# Changing a nanobody's interface with ClpS

The nanobody in this tutorial covers a mostly helical surface of ClpS, the bacterial adapter protein of the ATP-dependent Clp protease. Two helical stretches and nearby loop residues present a mixture of hydrophobic, charged and polar side chains.

Target sequence: MSEWQQDPQHDFESHVEEDLQEPPMYKVLLHNDDYTTMDFVVEILQRVFNKSHSEAVRIMLNVHHNGIGVCGIYPAEVAETKVAMVHHLARQNGYPLRCSMEEA

Starting nanobody: QVQLQESGGGLVQPGGSLRLSCTASESISSFFLMGWYRQISGKERELVARIFSGSGTTDYSDSVKGRFTITRDNTKNTVYLQMNSLKRGDTAVYYCNALKISGPEVEDIWGQGTQVTVSS

Predicted structure:
């Protein structure tokens, strides 16, 4: 009776399936600053993150009021691309808007 | 490669009006934004006006607010700058600008410029 409870390696295939089902995902975050306009943030959210207008406004308000807003959750390579795109667009328009990523 | 063609520059008296046009070689509805910059002789290029493609929101430098209007016509792939109440200080080369997102890349596209001269 207790032998079944003390044999954690009885099912090796369960370990393999769990590894295959859990790829790392990353949140992409926008950070508030005093210089980037709200309209620019909404445009970023619509064009880079494919948000609807209403969802983009909601996220922009989170950034403005809470200092940070989640733009989406992506695999590492996509998240890195989104961060780079935001920084490129912001700097070309003279904004210090900061974008980051963290494991979800 | 996207190309921008400006037109409508020229000589005008103070208080006069001009309309600049910028036509893109492809659909402008997919751009991030389009806008106008100017370079006054001896100064750095500065923003005049821009329009965001998604929202249609416009932004103007303080020196032109109330006098200049940016608009777009997606069917003609053209952005316009209506310049009213022109002053001698508006004399500059005016450049059309666009930002385009192409997959993972951002393209910063400039026209060749059109001269606007405000002189009596």
């Amino acid at each position: 009776m207790s032998e079944w409870q003390q044999d954690p390696q009885h099912d090796f295939e369960s370990h393999v399936e769990e590894d295959l089902q859990e790829p790392p995902m990353y949140k992409v975050l926008l950070h508030n600053d005093d210089y980037t306009t709200m309209d620019f943030v909404v445009e970023i959210l619509q064009r880079v993150f494919n948000k609807s207008h209403s969802e983009a406004v909601r996220i922009m308000l989170n950034v403005h009021h809470n200092g940070i807003g989640v733009c989406g959750i992506y695999p590492a390579e996509v998240a890195e691309t989104k961060v780079a795109m935001v920084h490129h667009l912001a700097r070309q328009n003279g904004y210090p808007l900061r974008c980051s990523m963290e494991e979800a | 490669q996207v190309q921008l063609q400006e037109s409508g520059g020229g000589l005008v008296q103070p208080g006069g009006s001009l309309r600049l046009s910028c036509t893109a070689s492809e659909s402008i509805s997919s751009f991030f934004l389009m806008g106008w910059y100017r370079q006054i002789s001896g100064k750095e290029r500065e923003l005049v006006a821009r329009i965001f493609s998604g929202s249609g929101t416009t932004d103007y430098s303080d020196s032109v607010k109330g006098r200049f209007t940016i608009t777009r016509d997606n069917t003609k792939n053209t952005v316009y700058l209506q310049m009213n109440s022109l002053k001698r200080g508006d004399t500059a080369v005016y450049y059309c600008n666009a930002l385009k997102i192409s997959g993972p890349e951002v393209e910063d596209i400039w026209g060749q410029g059109t001269q606007v001269t405000v002189s009596s």

Residues are numbered sequentially along each chain, not by an antibody scheme. One stretch of ClpS carries D39, F40, E43, I44, R47 and V48. The other carries T81, M85, H88, L89, Q92 and N93, followed by Y95 in a loop.

All structures and binding changes here are computed predictions, not measurements. Each variant is built on and compared with the reference, the best design so far, beginning with the starting nanobody.

## 1. P104D

P104 in the binder's CDR3 only grazes the target's T81 and M85. Changing it to aspartate is predicted to be neutral, and the reference stays. D104 rests against T81, but the closer contact brings no evident advantage.

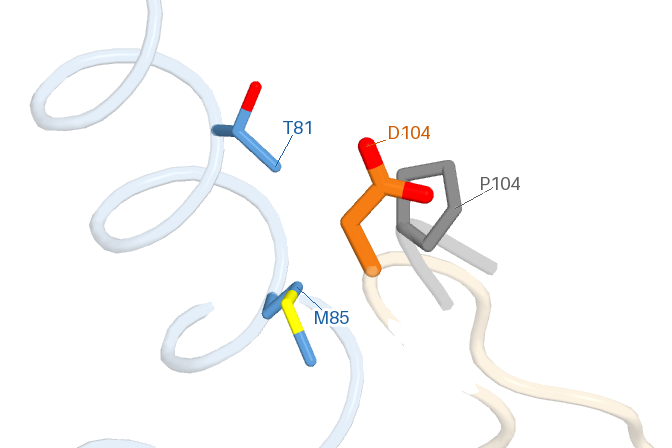
P104D beside target T81 and M85, with the old side chain in gray, the new one in orange and target residues in blue. Only one of the repeated predictions is pictured each time, with dashes for its possible hydrogen bonds; the discussion ignores those that don't recur across predictions.

## 2. L99Q

Glutamine replaces L99, a CDR3 residue in faint contact with the target's L89, Q92 and N93. Predicted affinity increases greatly, making this variant the reference. Q99 hydrogen-bonds to N93. An amide can both donate and accept hydrogen bonds, so it probably suits this polar end of the helix better than leucine does.

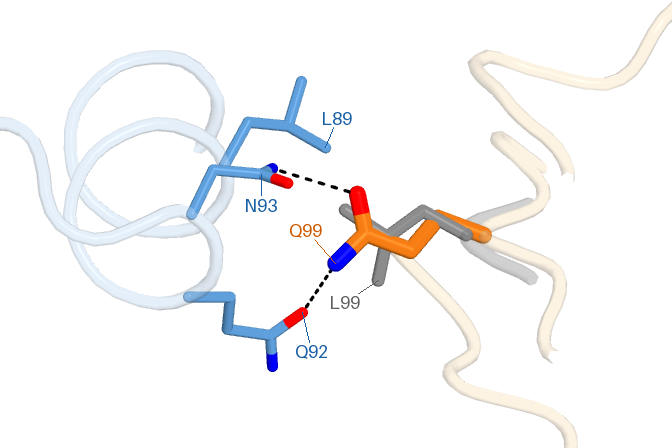
L99Q with target L89, Q92 and N93.

## 3. D108V

D108, also in CDR3, lies just within reach of the target's Q92. Valine here is predicted to strengthen binding and is carried forward. V108 packs against Q92, suggesting that a compact, uncharged group fits along the glutamine better than a carboxylate, which is costly to strip of water.

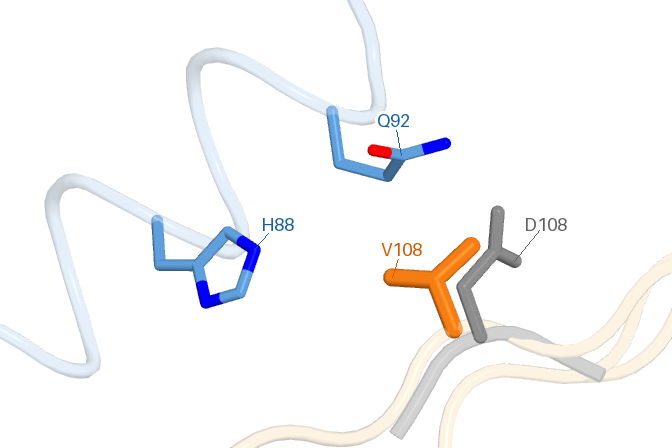
D108V with target H88 and Q92.

## 4. R50L

R50 in CDR2 hydrogen-bonds to the target's N93 and Y95 and leans on the tyrosine. With leucine in its place, the nanobody is predicted to bind far more weakly, so R50 stays.

L50 merely brushes N93. Elsewhere, binder S29 loses its backbone hydrogen bond to target R47, and binder I101 its packing on target M85. Leucine probably lacks both the reach and the polar groups that this site needs.

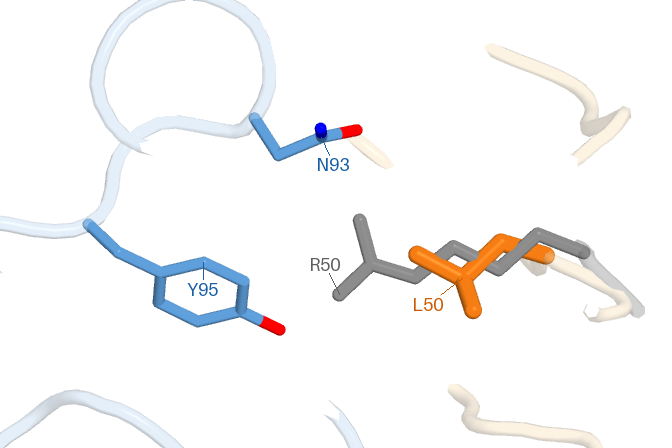
R50L with target N93 and Y95.

## 5. T57S and P104D

This variant pairs T57S in CDR2 with P104D in CDR3. T57 sits against the target's D39, while P104 skims its T81 and M85. The pair is predicted to be beneficial, and both changes enter the reference.

S57 keeps the packing and adds a hydrogen bond to D39, and D104 settles against T81. Binder F52 also gains contact with D39, and binder D59 a hydrogen bond to target Y95. The earlier neutral result for P104D points toward the serine, but T57S is not tested alone, so the gain belongs to the pair.

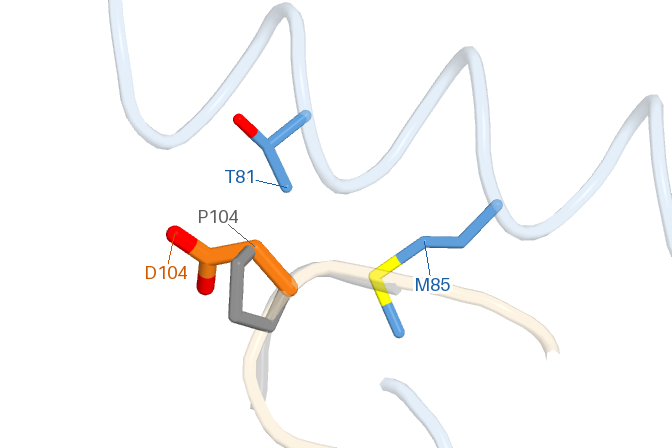
P104D with target T81 and M85.

## 6. I101E

I101 in CDR3 nestles among the target's R47, V48, M85 and L89. Glutamate at this position is predicted to be strongly deleterious and is dropped. The variant cannot be placed reliably on ClpS, so its contacts are unknown. Burying a charge among hydrophobic side chains probably costs more than any pairing with R47 could repay.

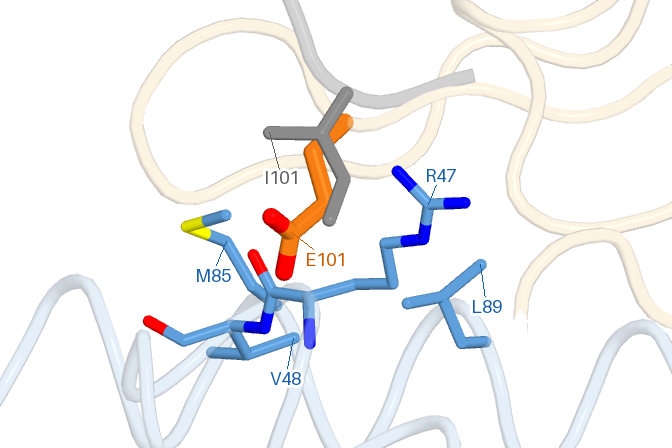
I101E laid onto the reference's pose, with target R47, V48, M85 and L89.

## 7. F52N

Asparagine replaces F52, whose ring in CDR2 lies across the target's D39, F40 and E43. Predicted affinity decreases sharply, and the reference is unchanged.

N52 packs only against E43. Neighbouring contacts go too: the binder's S55 backbone bond to target E43, its S57 packing on D39 and its D59 bond to Y95. A nonpolar side chain over F40 may help seat the whole loop.

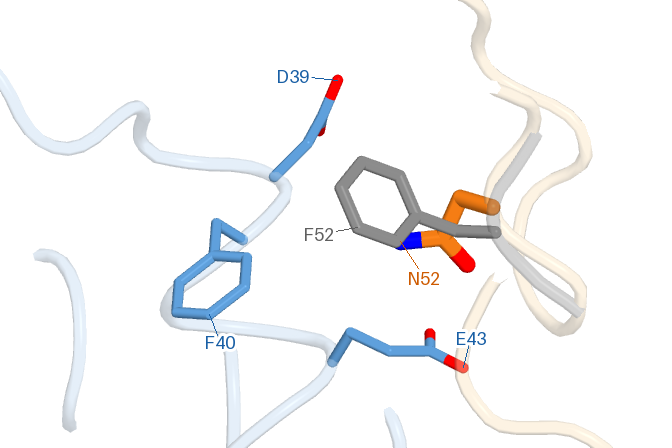
F52N with target D39, F40 and E43.

## 8. F52L

The same phenylalanine, lying on target D39, F40 and E43, now becomes leucine. This variant is predicted to bind more tightly and becomes the reference. L52 keeps the same partners, so hydrophobic bulk seems to matter more than an aromatic ring. The contacts do not explain why leucine does better.

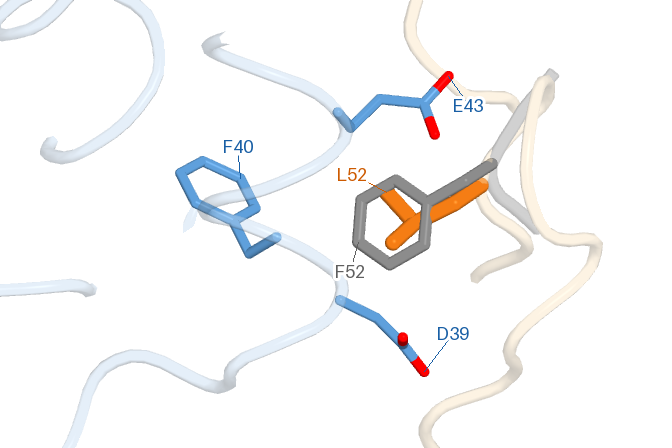
F52L with target D39, F40 and E43.

## 9. D59E

In the current reference, D59 of CDR2 makes only slight contact with the target's Y95. Lengthening it to glutamate leaves predicted affinity about the same, and D59 is retained. E59 hydrogen-bonds to Y95, but binder R50 stops packing on that tyrosine. The gain and the loss may cancel.

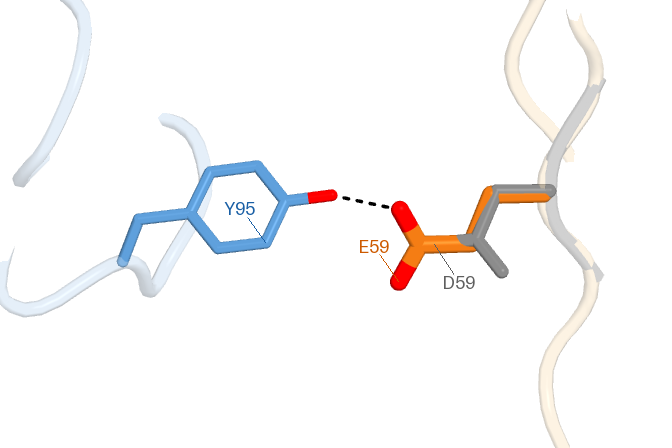
D59E with target Y95.

## 10. L52N and D59I

Both changes fall in CDR2, where L52 covers the target's D39, F40 and E43 and D59 grazes its Y95. Together they are predicted to weaken binding greatly, and neither is kept.

N52 hydrogen-bonds to D39 and E43 but leaves F40, while I59 hardly reaches target T37 and Y95. The binder's S30, L33 and S55 gain contacts, whereas its R50 and S57 lose some. The result resembles F52N, suggesting that added hydrogen bonds cannot replace nonpolar packing here, although D59I may share the blame.

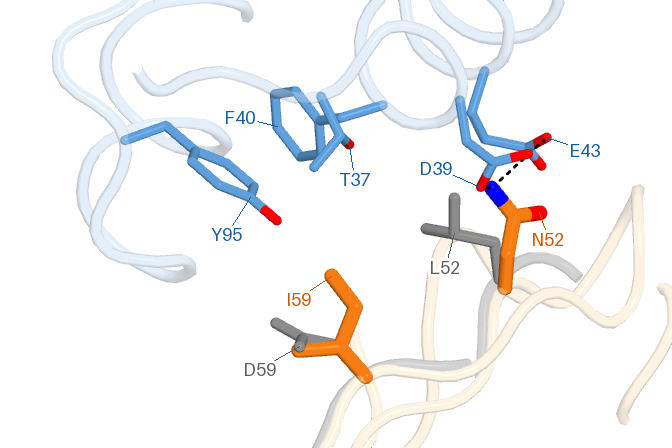
L52N and D59I with target T37, D39, F40, E43 and Y95.

## 11. S57R

S57 in CDR2 touches and hydrogen-bonds to the target's D39. Arginine is predicted to be neutral here, so serine remains. R57 forms a salt bridge with D39 and packs against both it and target T37. The cost of ordering and desolvating a long, charged side chain may offset the attraction.

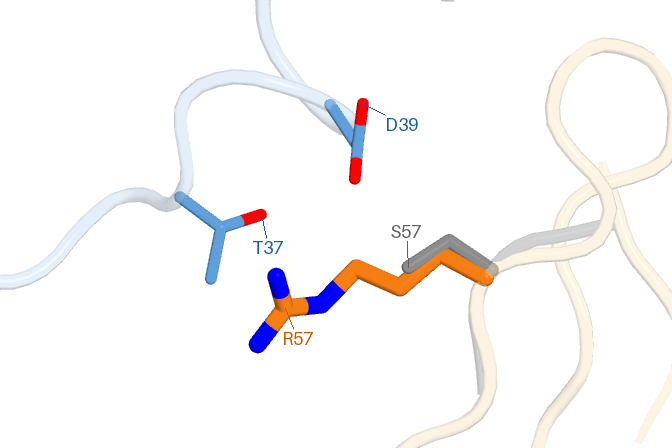
S57R with target T37 and D39.

## 12. R50H

Histidine replaces CDR2's R50, which hydrogen-bonds to the target's N93, including its backbone, and both bonds to and rests on Y95. Predicted affinity is essentially unchanged, and the reference keeps arginine.

H50 hydrogen-bonds to and packs against N93 and Y95. In the binder's framework, Y37 gains hydrogen bonds to target Q92, and L47 meets target N93. Set beside R50L, this suggests that the position needs hydrogen bonding more than arginine itself.

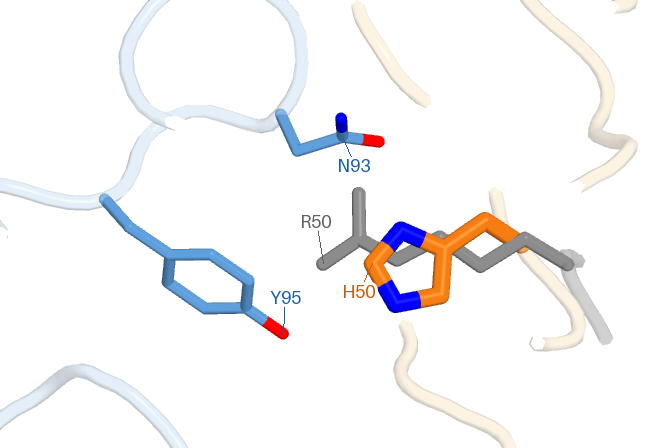
R50H with target N93 and Y95.

## 13. L33I and S57P

L33I alters a CDR1 residue at the fringe of the target's N93, and S57P alters the CDR2 serine bonded to its D39. The combination is predicted to be highly deleterious and is set aside.

I33 remains marginal, and P57 touches D39 without a hydrogen bond. Target R47 gains a bond from binder S53 but loses one from the F31 backbone, and binder I101 leaves target V48. Proline removes the hydroxyl and may distort CDR2, but its effect cannot be separated from that of L33I.

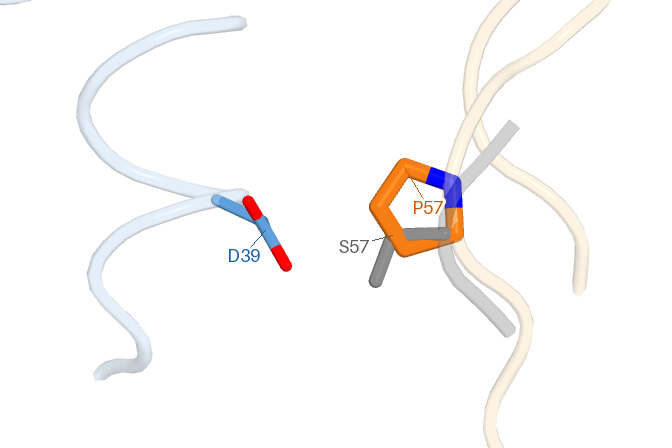
S57P with target D39.

## 14. Q99L and V108D

These changes restore two starting residues in CDR3. Q99 and V108 both lie against the target's Q92, and Q99 hydrogen-bonds to its N93. Predicted affinity decreases, so the reference stands.

L99 packs against target L89 and Q92, D108 hydrogen-bonds to Q92, and binder R50 loses its packing on target Y95. The new contacts apparently do not make up for those surrendered, in keeping with variants 2 and 3.

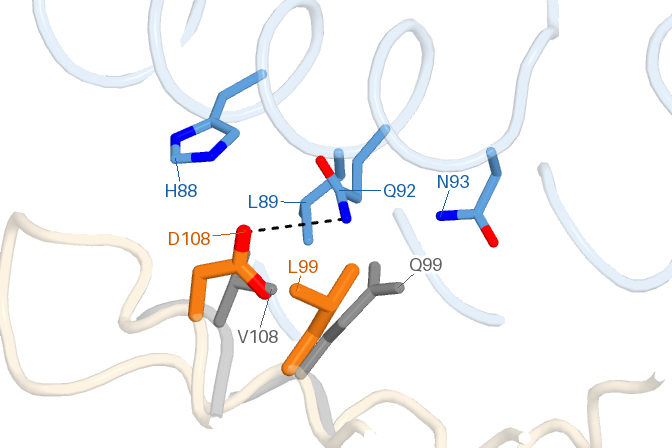
Q99L and V108D with target H88, L89, Q92 and N93.

## 15. F31K

F31 in CDR1 hydrogen-bonds through its backbone to the target's R47. The lysine variant is predicted to bind much more weakly and is not adopted. No dependable binding geometry emerges, and a backbone bond alone does not explain the sensitivity. The ring may support the loop's shape, or lysine may be repelled by target R47 and K51.

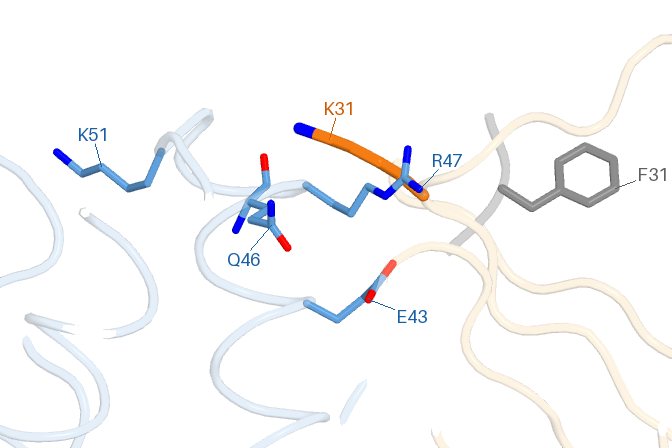
F31K laid onto the reference's pose, with target E43, Q46, R47 and K51.

## 16. S55L and D59W

Two CDR2 residues grow larger: S55, which skims the target's D39 and E43, becomes leucine, and D59, at the edge of its Y95, becomes tryptophan. Predicted affinity decreases steeply, and both changes are discarded.

L55 only brushes target E43 and H53, and W59 scarcely meets Y95. Binder R50 also loses its bond to the backbone of target N93. The added bulk seems to find no surface to fit, though either change could be responsible.

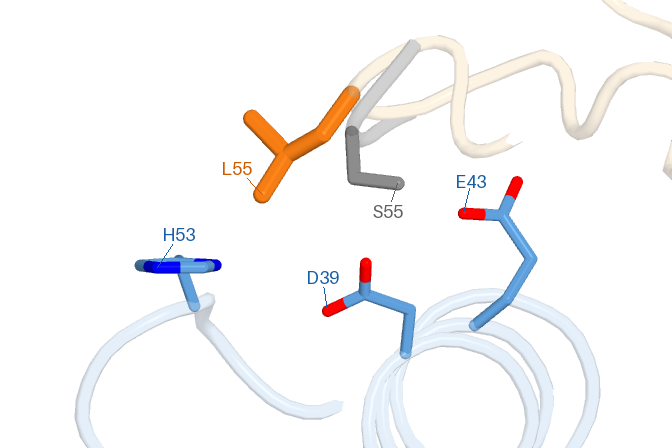
S55L with target D39, E43 and H53.

## 17. I101L

I101 in CDR3, now in contact with the target's R47, V48 and L89, is exchanged for its isomer leucine. The change is predicted to be neutral, and isoleucine stays. L101 keeps those partners and adds target M85. Together with I101E, this suggests that hydrophobic character matters more here than branching.

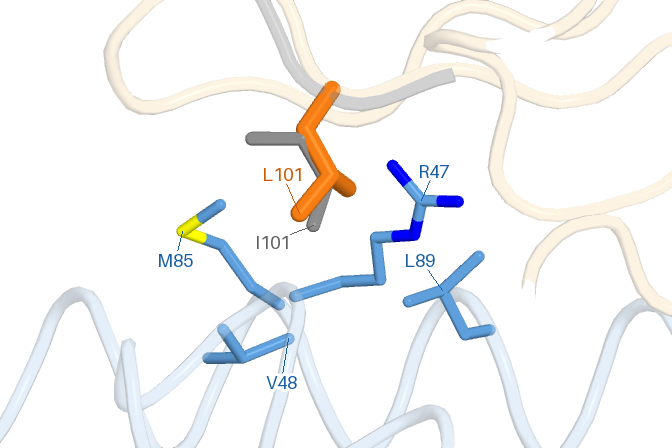
I101L with target R47, V48, M85 and L89.

## The resulting design

The best design is variant 8, which carries F52L, T57S, L99Q, P104D and D108V. It is predicted to bind far more tightly than the starting nanobody, and its interface is modelled with confidence.

Final nanobody: QVQLQESGGGLVQPGGSLRLSCTASESISSFFLMGWYRQISGKERELVARILSGSGSTDYSDSVKGRFTITRDNTKNTVYLQMNSLKRGDTAVYYCNAQKISGDEVEVIWGQGTQVTVSS

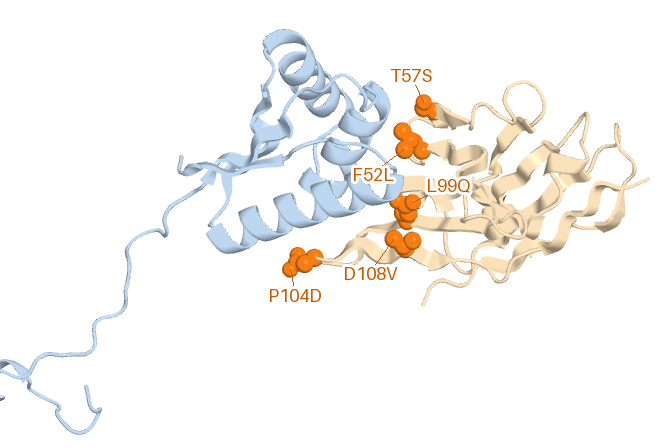
The final complex, with ClpS in pale blue, the nanobody in pale orange and side chains that differ from the start as orange spheres.

## What ClpS wants from a binder

The predictions favor hydrophobic side chains over the target's nonpolar patches: leucine at binder position 52 against F40, and isoleucine or leucine at 101 against V48 and L89. Binder F32 covers target F40, E43, I44, R47 and L89, and binder V106 covers M85, H88 and L89, although neither position is varied.

At the polar end of the site, they favor glutamine at binder position 99 for target N93, arginine or histidine at 50 for N93 and Y95, and valine at 108 against Q92. Binder S57, bonded to target D39, is favored together with D104, and arginine is tolerated at 57. Backbone groups in CDR1 and CDR2 hold the target's R47 and E43.

The changes to avoid, according to the predictions, are glutamate at binder position 101, asparagine at 52, leucine at 50 and lysine at 31. Proline at 57 and large hydrophobic residues at 55 or 59 are also suspect, though they appear only in paired changes. An extra hydrogen bond or salt bridge does not by itself raise predicted affinity, especially when existing packing is lost.